# Designing a minibinder for an L,D-TPase catalytic domain

The target is the L,D-TPase catalytic domain-containing protein of *Peribacillus saganii*.

Target sequence: MDAVLGYNGFSSAKREGDGATPAGIYKLGTVFGTGVKPPGVKMYYKRAGKYDYWVDDPASPDYNKWVTYSGDPKRKWRSFERMNQPLYKYGMVIEYNRNPIIKNKGSAIFLHTWKGPASKTAGCVALSETNLITLLKWFDPKQQPAIVMGTYSQLKTIQ

Starting binder: EELLRRFIIIPRRRRRRRRDDDDRRRRRRRDGVPYIIIFNLPARREGEDEEDFRRRLREAIIALLVQLDEEGDEEFDEELMKVLLRLFRRLQR

Predicted complex (target, then binder):
Amino acid sequence: MDAVLGYNGFSSAKREGDGATPAGIYKLGTVFGTGVKPPGVKMYYKRAGKYDYWVDDPASPDYNKWVTYSGDPKRKWRSFERMNQPLYKYGMVIEYNRNPIIKNKGSAIFLHTWKGPASKTAGCVALSETNLITLLKWFDPKQQPAIVMGTYSQLKTIQ
Amino acid sequence: EELLRRFIIIPRRRRRRRRDDDDRRRRRRRDGVPYIIIFNLPARREGEDEEDFRRRLREAIIALLVQLDEEGDEEFDEELMKVLLRLFRRLQR
């Protein structure tokens, strides 16, 4: 499968806004999308609606979390992503910086649908819609879905 | 069912070329090789002791590495296996 990643490549020392995909091993979590659950997906699925956000404001207690909020998000957070957007038609959480969450080490790292094979991300891993759906159907919630990512030299140094 | 499934991105394609070349260039190429590998790792079963679980997990990783070697586009070796085993143990803590 082909994928694109952050425009600054892999980082073993990622920080918020650095444009890099985190190198290491991570659990995979919630599958999400803007429509109904795709047939054959066995993982927990969360449909992103109008009031669903991912907070990437490091000063917020909501940092690096999915939050459903009916008020004005611009009054609550200095920065956030709307989960109901075209790139998140299909996606899955990569549990980078999630257990525990450490402020400013980076946020909102997903598998998601790409704009195209030449369009790098700000840190997410993106695939074609066809390949991503195939992958999402493959995961088994009775097992431990996981991802290893980085250069060989980076992966060798992780203790 | 499937123990592991590999989804690799963008390995640099290497077409070509003459080869009779510098060993140093080969080593540098490997150090920069990007990996994205996605897994359905076995979960520890109820009542399974840690030693049995580790053995079962090791077998799954070995099967993946054999598959990577058979596909011919990836460099397989025991060092990569050791790295992956260490990373998976880290994930379990």
């Amino acid at each position: 499968m082909d994928a694109v990643l952050g425009y600054n490549g892999f980082s073993s020392a990622k920080r918020e806004g650095d444009g890099a995909t985190p190198a290491g091993i991570y659990k995979l979590g919630t599958v999400f999308g803007t429509g109904v659950k795709p047939p054959g997906v066995k993982m927990y699925y969360k449909r992103a609606g109008k009031y669903d956000y991912w907070v990437d404001d490091p000063a917020s207690p909501d940092y690096n979390k999915w939050v459903t909020y009916s008020g004005d998000p611009k009054r609550k957070w200095r920065s956030f992503e709307r989960m109901n957007q075209p790139l998140y038609k299909y996606g899955m959480v990569i549990e980078y910086n999630r257990n525990p969450i450490i402020k400013n080490k980076g946020s909102a790292i997903f598998l998601h649908t790409w704009k195209g094979p030449a369009s790098k991300t700000a840190g997410c891993v993106a695939l074609s819609e066809t390949n991503l759906i195939t992958l999402l159907k493959w995961f088994d919630p009775k097992q431990q879905p996981a991802i290893v990512m980085g250069t060989y030299s980076q992966l060798k140094t992780i203790q | 069912e499937e123990l592991l499934r590999r989804f690799i991105i963008i390995p640099r394609r290497r077409r070509r070329r003459r080869r009779d070349d510098d060993d140093r260039r080969r080593r540098r190429r490997r150090d920069g090789v990007p990996y994205i590998i996605i897994f359905n790792l076995p979960a520890r079963r109820e009542g399974e002791d840690e030693e049995d679980f580790r053995r079962r997990l090791r077998e799954a990783i070995i099967a993946l590495l054999v598959q990577l070697d058979e596909e011919g586009d990836e460099e397989f070796d025991e060092e990569l296996m050791k790295v992956l085993l260490r990373l998976f143990r880290r994930l379990q803590r």

Every structure and binding effect here is a computational best guess, and none has been measured.

## Step 1: L4I, L41F and L87E

Problem: Binder L4, in a loop, has no steady contact. L41, on the second strand, meets target Q144 and A146, while L87, on the third helix, rests against target I25, L155 and I158. Would L4I, L41F and L87E make the binder better?

Solution: Probably not; it looks worse in the prediction, so the starting design remains the parent, the best so far. I4 and F41 behave like their predecessors, but E87 loses target L155. A charge in this hydrophobic patch is a plausible cause.

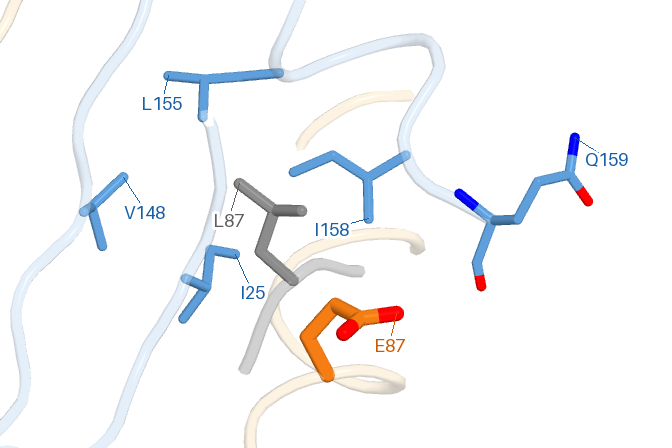
L87E beside target I25, L155 and I158, with the old side chain gray, the new one orange and the target blue. The close-ups each come from a single predicted structure, whose polar contacts are dashed; some don't hold up in repeat predictions, and the text doesn't count them.

## Step 2: L87F

Problem: L87F alone replaces the leucine facing target I25, L155 and I158. Which better describes the variant, a stronger binder than the parent or a weaker one?

Solution: A weaker one, by prediction, and it is dropped. F87 also loses target L155, and binder R86 loses its hydrogen bond to the target I158 backbone. The site seems to need leucine's shape as well as its hydrophobicity.

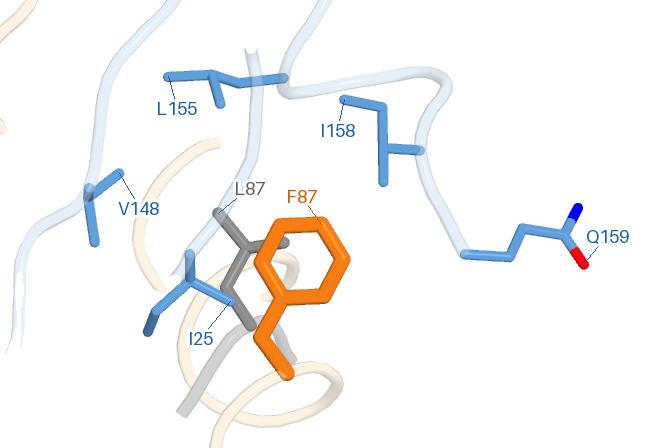
L87F near target I25, L155 and I158.

## Step 3: L4M

Problem: L4M changes a binder loop residue with no lasting target contact. Might the variant be expected to bind more poorly?

Solution: No; predicted binding is similar, and the parent stays. M4 finds no steady partner either, which probably explains the indifference.

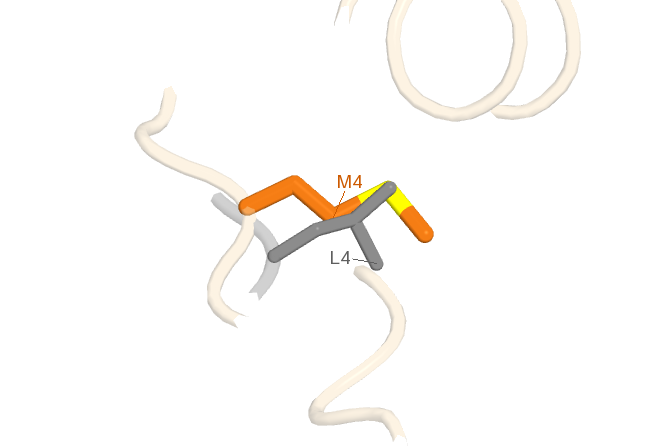
L4M with the old binder overlaid on the new pose and no target residue close enough to draw.

## Step 4: F7Y

Problem: Binder F7, on the first strand, lies against target M1, L135 and W138. Is complex formation favoured or disfavoured by F7Y?

Solution: Neither; formation is predicted to be unaffected, so F7 stays. Tyrosine keeps those partners and adds target T134. The shared ring presumably does the same job with or without a hydroxyl.

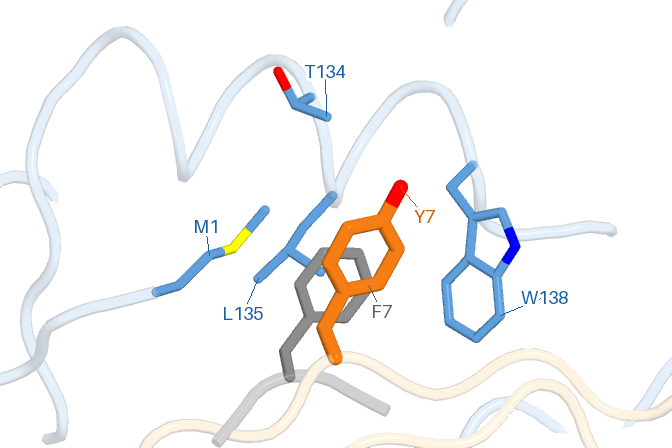
F7Y among target M1, T134, L135 and W138.

## Step 5: I36V, E79D and L87V

Problem: Binder I36, on the second strand, contacts target F10, V125 and I147. On the third helix, E79 grazes target Y152 and L87 meets target I25, L155 and I158. In deciding what to keep, should we expect I36V, E79D and L87V to bind worse than the parent?

Solution: Yes, predicted binding is worse, and the parent is kept. V36 trades target F10 and V125 for M149, V87 retains only target I25, and D79 remains peripheral. Either valine may be too short to fill its hydrophobic site.

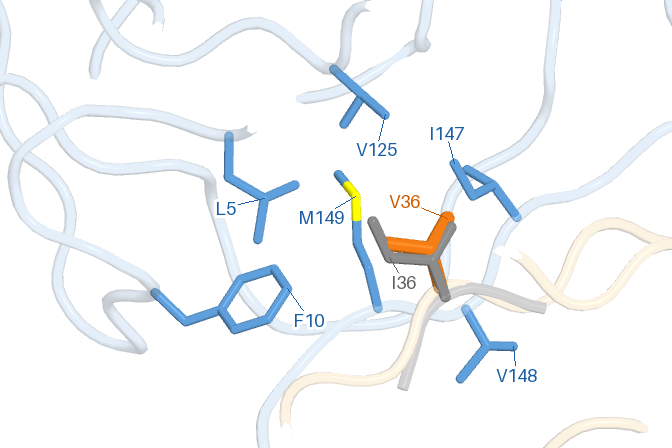
I36V with target F10, V125, I147 and M149.

## Step 6: P42K

Problem: Binder P42, in the loop after the second strand, hydrogen-bonds through its backbone to target Q144. What is the binding outcome of P42K?

Solution: A predicted reduction, so proline stays. K42 touches target Q143 but loses the hydrogen bond, and neighbouring binder L41 and A43 lose packing. Proline's rigidity may hold this stretch in position.

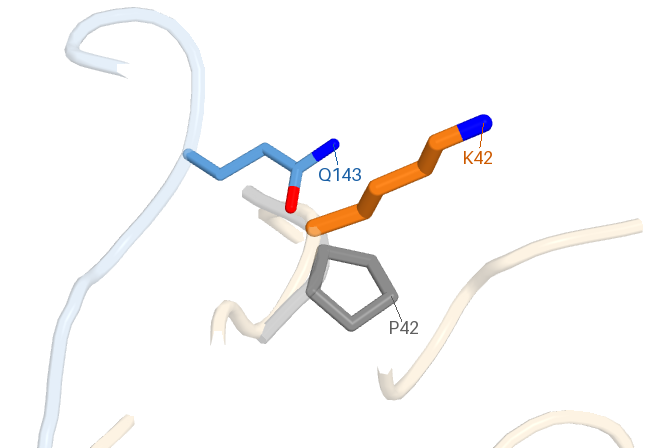
P42K next to target Q143.

## Step 7: I36M, I38V and N40D

Problem: Along the binder's second strand, I36 meets target F10, V125 and I147, and I38 meets target L111, L135, F139 and I147. N40 hydrogen-bonds to the backbone of target W138 and D140. Would I36M, I38V and N40D improve the binder?

Solution: Probably not; predicted binding looks unchanged, and the parent stands. M36 additionally reaches target L5 and M149, while V38 loses target L111 and D40 loses the bond to target W138. Gains and losses may cancel.

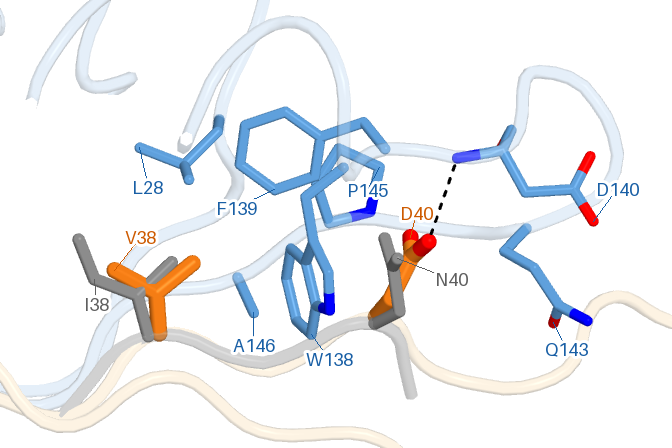
N40D and I38V near target W138, F139, D140 and Q143.

## Step 8: F7Y, I38L and L91F

Problem: Binder F7 touches target M1, L135 and W138, and I38 touches target L111, L135, F139 and I147. L91, ending the third helix, lies on target I25, Y26 and K27. Do F7Y, I38L and L91F give a stronger or a weaker binder?

Solution: A stronger one is predicted, and it becomes the parent. Y7 keeps the same partners, L38 exchanges target L111 for W138, and the larger F91 extends to target Q144 and A146. Since F7Y alone was neutral, better packing at 38 or 91 is the likelier source, though neither is isolated.

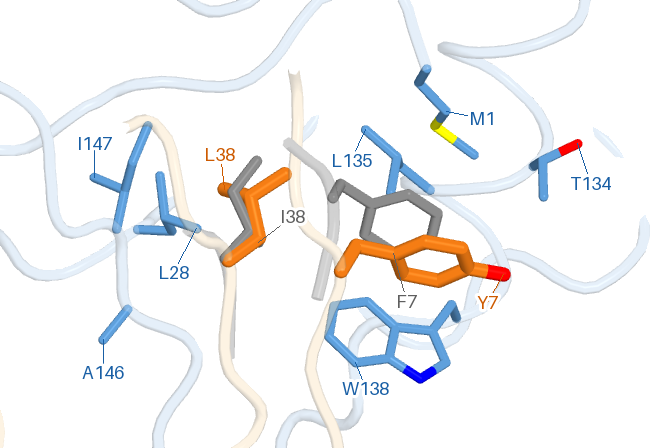
I38L and F7Y with target M1, L135, W138 and I147.

## Step 9: R5L, R6D and F39K

Problem: In the binder's opening loop, R5 leans on target W138 and R6 brushes it. Strand residue F39 pairs with the target A146 backbone and covers target V148. Might R5L, R6D and F39K be expected to bind more poorly?

Solution: Yes, much poorer binding is expected, and all are discarded. K39 keeps the backbone bond but loses target V148, while L5 and D6 only skim target W138. Replacing a ring with a charge over a hydrophobic surface may account for much of the loss.

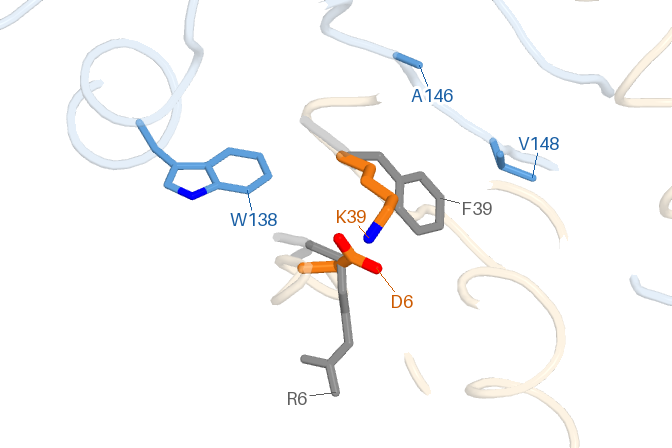
F39K and R6D with target W138, A146 and V148.

## Step 10: Y7Q, R30Y and I36T

Problem: Binder Y7 contacts target M1, L135 and W138. R30, on the first helix, lies against target Y152, and I36 meets target F10, V125 and I147. Do Y7Q, R30Y and I36T favour or disfavour complex formation?

Solution: It is strongly disfavoured in the prediction, so the parent stays. Q7 retains only a faint touch on target M1, and Y30 has no steady partner. T36, like valine earlier, loses target F10 and V125. Polar side chains probably suit the hydrophobic sites at 7 and 36 poorly.

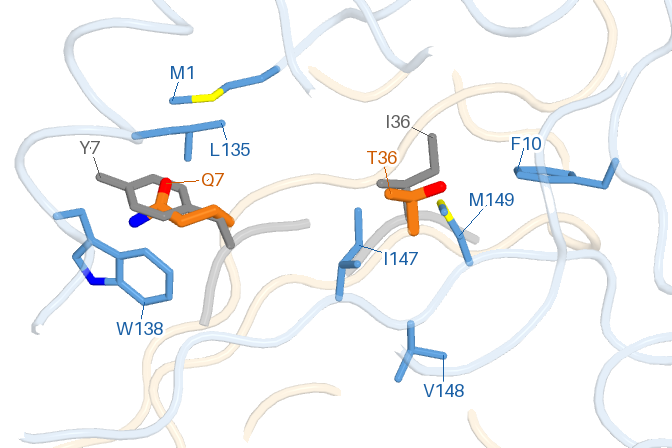
I36T and Y7Q near target M1, F10, W138 and I147.

## Step 11: Y7F, F39L and F91N

Problem: Binder Y7 meets target M1, L135 and W138, F39 covers target V148, and F91 spans target I25, Y26, K27, Q144 and A146. Should we expect Y7F, F39L and F91N to bind worse than the parent?

Solution: Yes, the computed result is worse, and they are not kept. F7 preserves its contacts, but L39 loses target V148 and N91 holds only target I25. Losing the ring at 39, 91 or both is the likely cost.

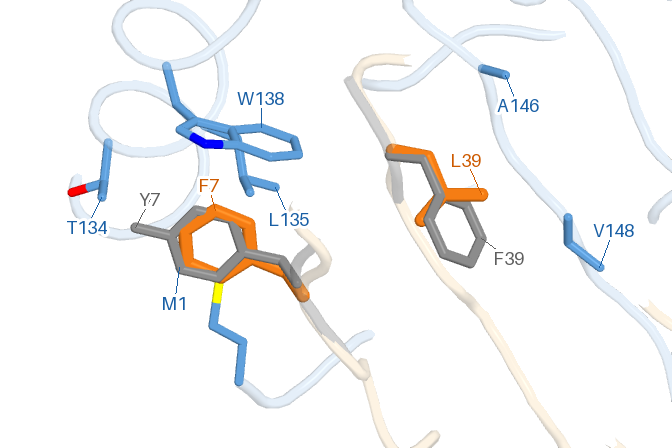
F39L and Y7F with target L135, W138, A146 and V148.

## Step 12: E2D, F88Y and R90Y

Problem: Binder loop residue E2 hydrogen-bonds to target Q143, near the like-charged target D140. On the third helix, F88 touches target I25 and R90 bonds to the target Q159 backbone. What is the binding outcome of E2D, F88Y and R90Y?

Solution: A large predicted reduction, leaving the parent in place. D2 and Y88 have no steady contacts, and Y90 gives up target Q159 for I25. The lost hydrogen bonds and the disturbed helix packing could both contribute.

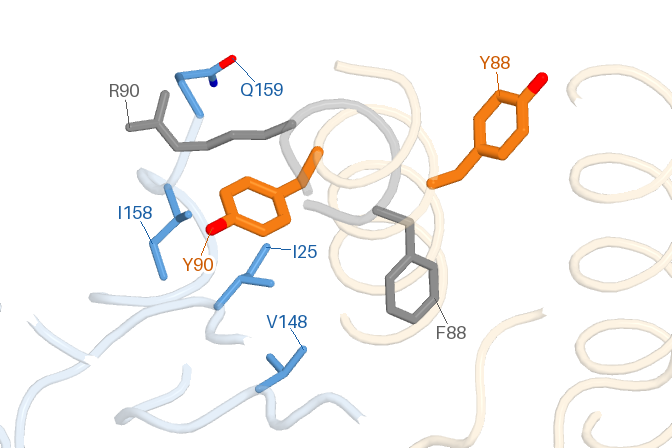
R90Y and F88Y near target I25, I158 and Q159.

## Step 13: F88Y

Problem: Binder F88 sits against target I25. Would F88Y on its own make the binder better?

Solution: Probably not; it is predicted to be worse, so F88 stays. Y88 again leaves target I25, and binder L41 loses its packing against target Q144 and A146. The hydroxyl may fit badly in these hydrophobic surroundings. The loss is smaller than in step 12, suggesting that E2D or R90Y added harm there.

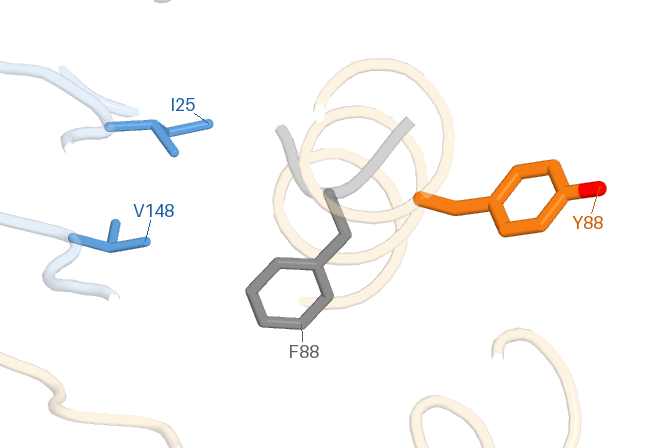
F88Y beside target I25 and V148.

## Step 14: R5M, R30V and Q92F

Problem: Binder R5 rests on target W138, R30 rests on target Y152, and Q92, near the chain's end, hydrogen-bonds to target Q144. Do R5M, R30V and Q92F give a stronger or a weaker binder?

Solution: Neither; predicted binding is equivalent, and the parent remains. V30 still reaches target Y152, while M5 and F92 make only glancing contact. Binder Y7 loses its partners as I8 gains target M1, A3 and L127, so rearrangement of the first strand may compensate.

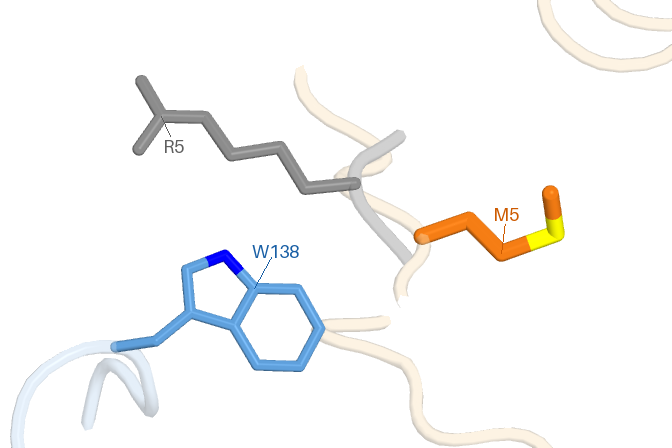
R5M near target W138.

## Step 15: A43Y, L80V and Q92W

Problem: Binder loop residue A43 touches target Q143. On the third helix, L80 touches target Y152 and Q92 bonds to target Q144. Might A43Y, L80V and Q92W be expected to bind more poorly?

Solution: No; modelled binding is similar, and the parent is retained. Y43 spreads over target K142, Q143 and Q144, V80 keeps target Y152, and W92 has no steady partner. Extra bulk along this polar edge seems to bring little.

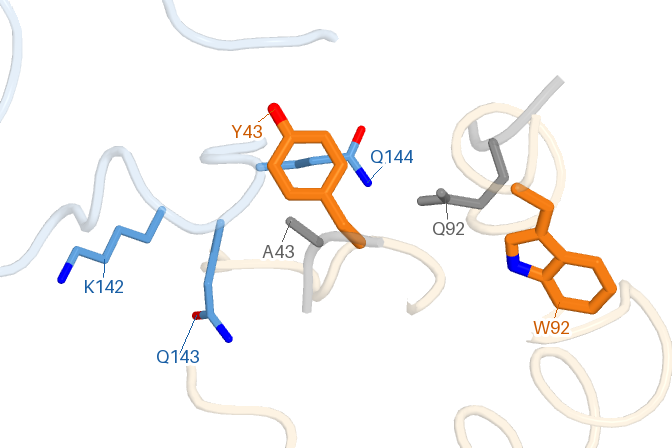
A43Y and Q92W with target K142, Q143 and Q144.

## Step 16: R12L

Problem: Binder R12, in the loop after the first strand, forms a salt bridge with target D2 and hydrogen bonds to the backbone of target A3 and P117. Is complex formation favoured or disfavoured by R12L?

Solution: Favoured, according to the prediction, and this becomes the parent. L12 nestles against target A3, L5 and F10. The first strand shifts too: binder I8 replaces Y7 on target L135 and W138, and R6 bonds to target Q143. Covering a hydrophobic patch plausibly outweighs polar bonds that must compete with water.

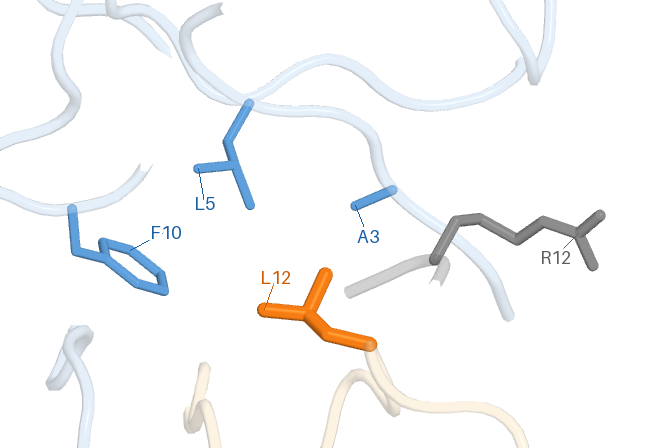
R12L by target A3, L5 and F10, with the old binder overlaid on the new pose.

## Step 17: R6Q, I10N and G32N

Problem: Binder R6 hydrogen-bonds to target Q143, first-strand I10 touches target M1, and first-helix G32 skims target T151. Should we expect R6Q, I10N and G32N to bind worse than the parent?

Solution: Yes, worse binding is predicted, and they are dropped. Q6 loses its hydrogen bond, and N32 remains marginal. N10 gains backbone bonds to target M1 and A3, but binder I8 leaves target L135 and W138, and L12 leaves target A3. The new strand arrangement seems partly undone.

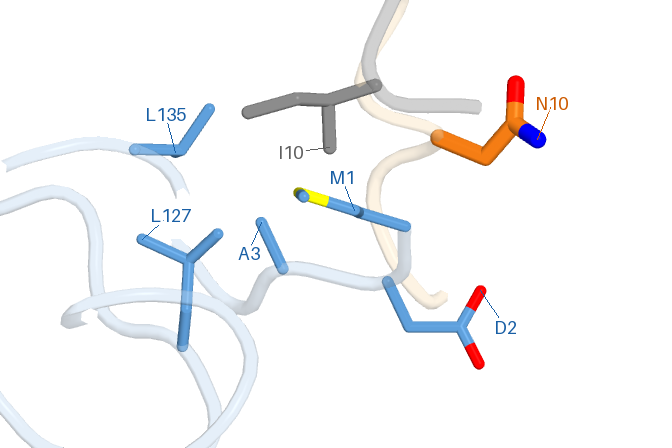
I10N near target M1, D2 and A3.

## Step 18: V33S, I37L and F88I

Problem: Binder V33, in a loop, and I37, on the second strand, make backbone hydrogen bonds with target Y152 and V148 respectively. F88 contacts target I25. What is the binding outcome of V33S, I37L and F88I?

Solution: A large predicted reduction, so the parent stays. Both backbone bonds survive, but I88 hardly reaches target I25, and binder L84 and L87 lose target V148. Looser helix packing may contribute; the contacts do not reveal any part played by V33S or I37L.

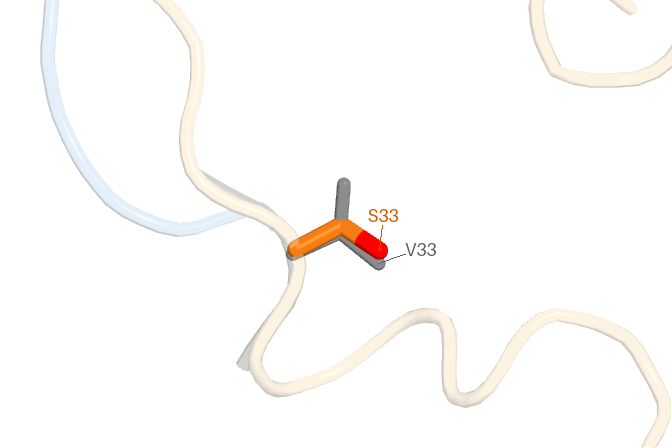
V33S, with no target residue close enough to draw.

## The resulting design

The best design comes from step 16 and carries F7Y, R12L, I38L and L91F. It is predicted to bind far better than the start, with a confidently modelled interface.

Final binder: EELLRRYIIIPLRRRRRRRDDDDRRRRRRRDGVPYIILFNLPARREGEDEEDFRRRLREAIIALLVQLDEEGDEEFDEELMKVLLRLFRRFQR

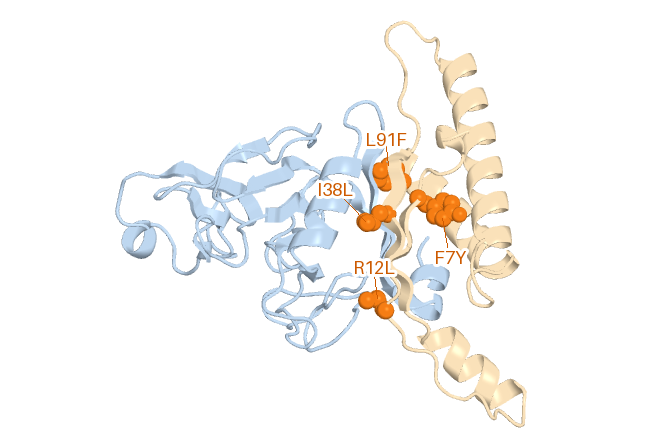
The final complex, with the target pale blue, the binder pale orange and side chains that differ from the start as orange spheres.

## What this target wants from a binder

The predictions favor a binder strand, Y35 to L41, paired backbone to backbone with target Q144 to G150 and followed by proline at 42. Its side chains should be hydrophobic: isoleucine or methionine at 36 to reach target F10 and V125, an aliphatic residue such as leucine at 38, and phenylalanine at 39 over target V148.

On the third helix, they favor leucine at 87 against target I25, L155 and I158, and phenylalanine at 88 and probably 91. Near the binder's N-terminus, they favor leucine at 12 against target A3, L5 and F10, and a hydrophobic side chain from 7 or 8 on target L135 and W138. Position 4 appears tolerant, as do 43, 80 and 92, though these were changed only in combination.

The predictions argue against lysine at 42, phenylalanine at 87 and tyrosine at 88. With less certainty, because the substitutions came in groups, they also argue against short, polar or charged side chains at 36, 39, 87 and 91.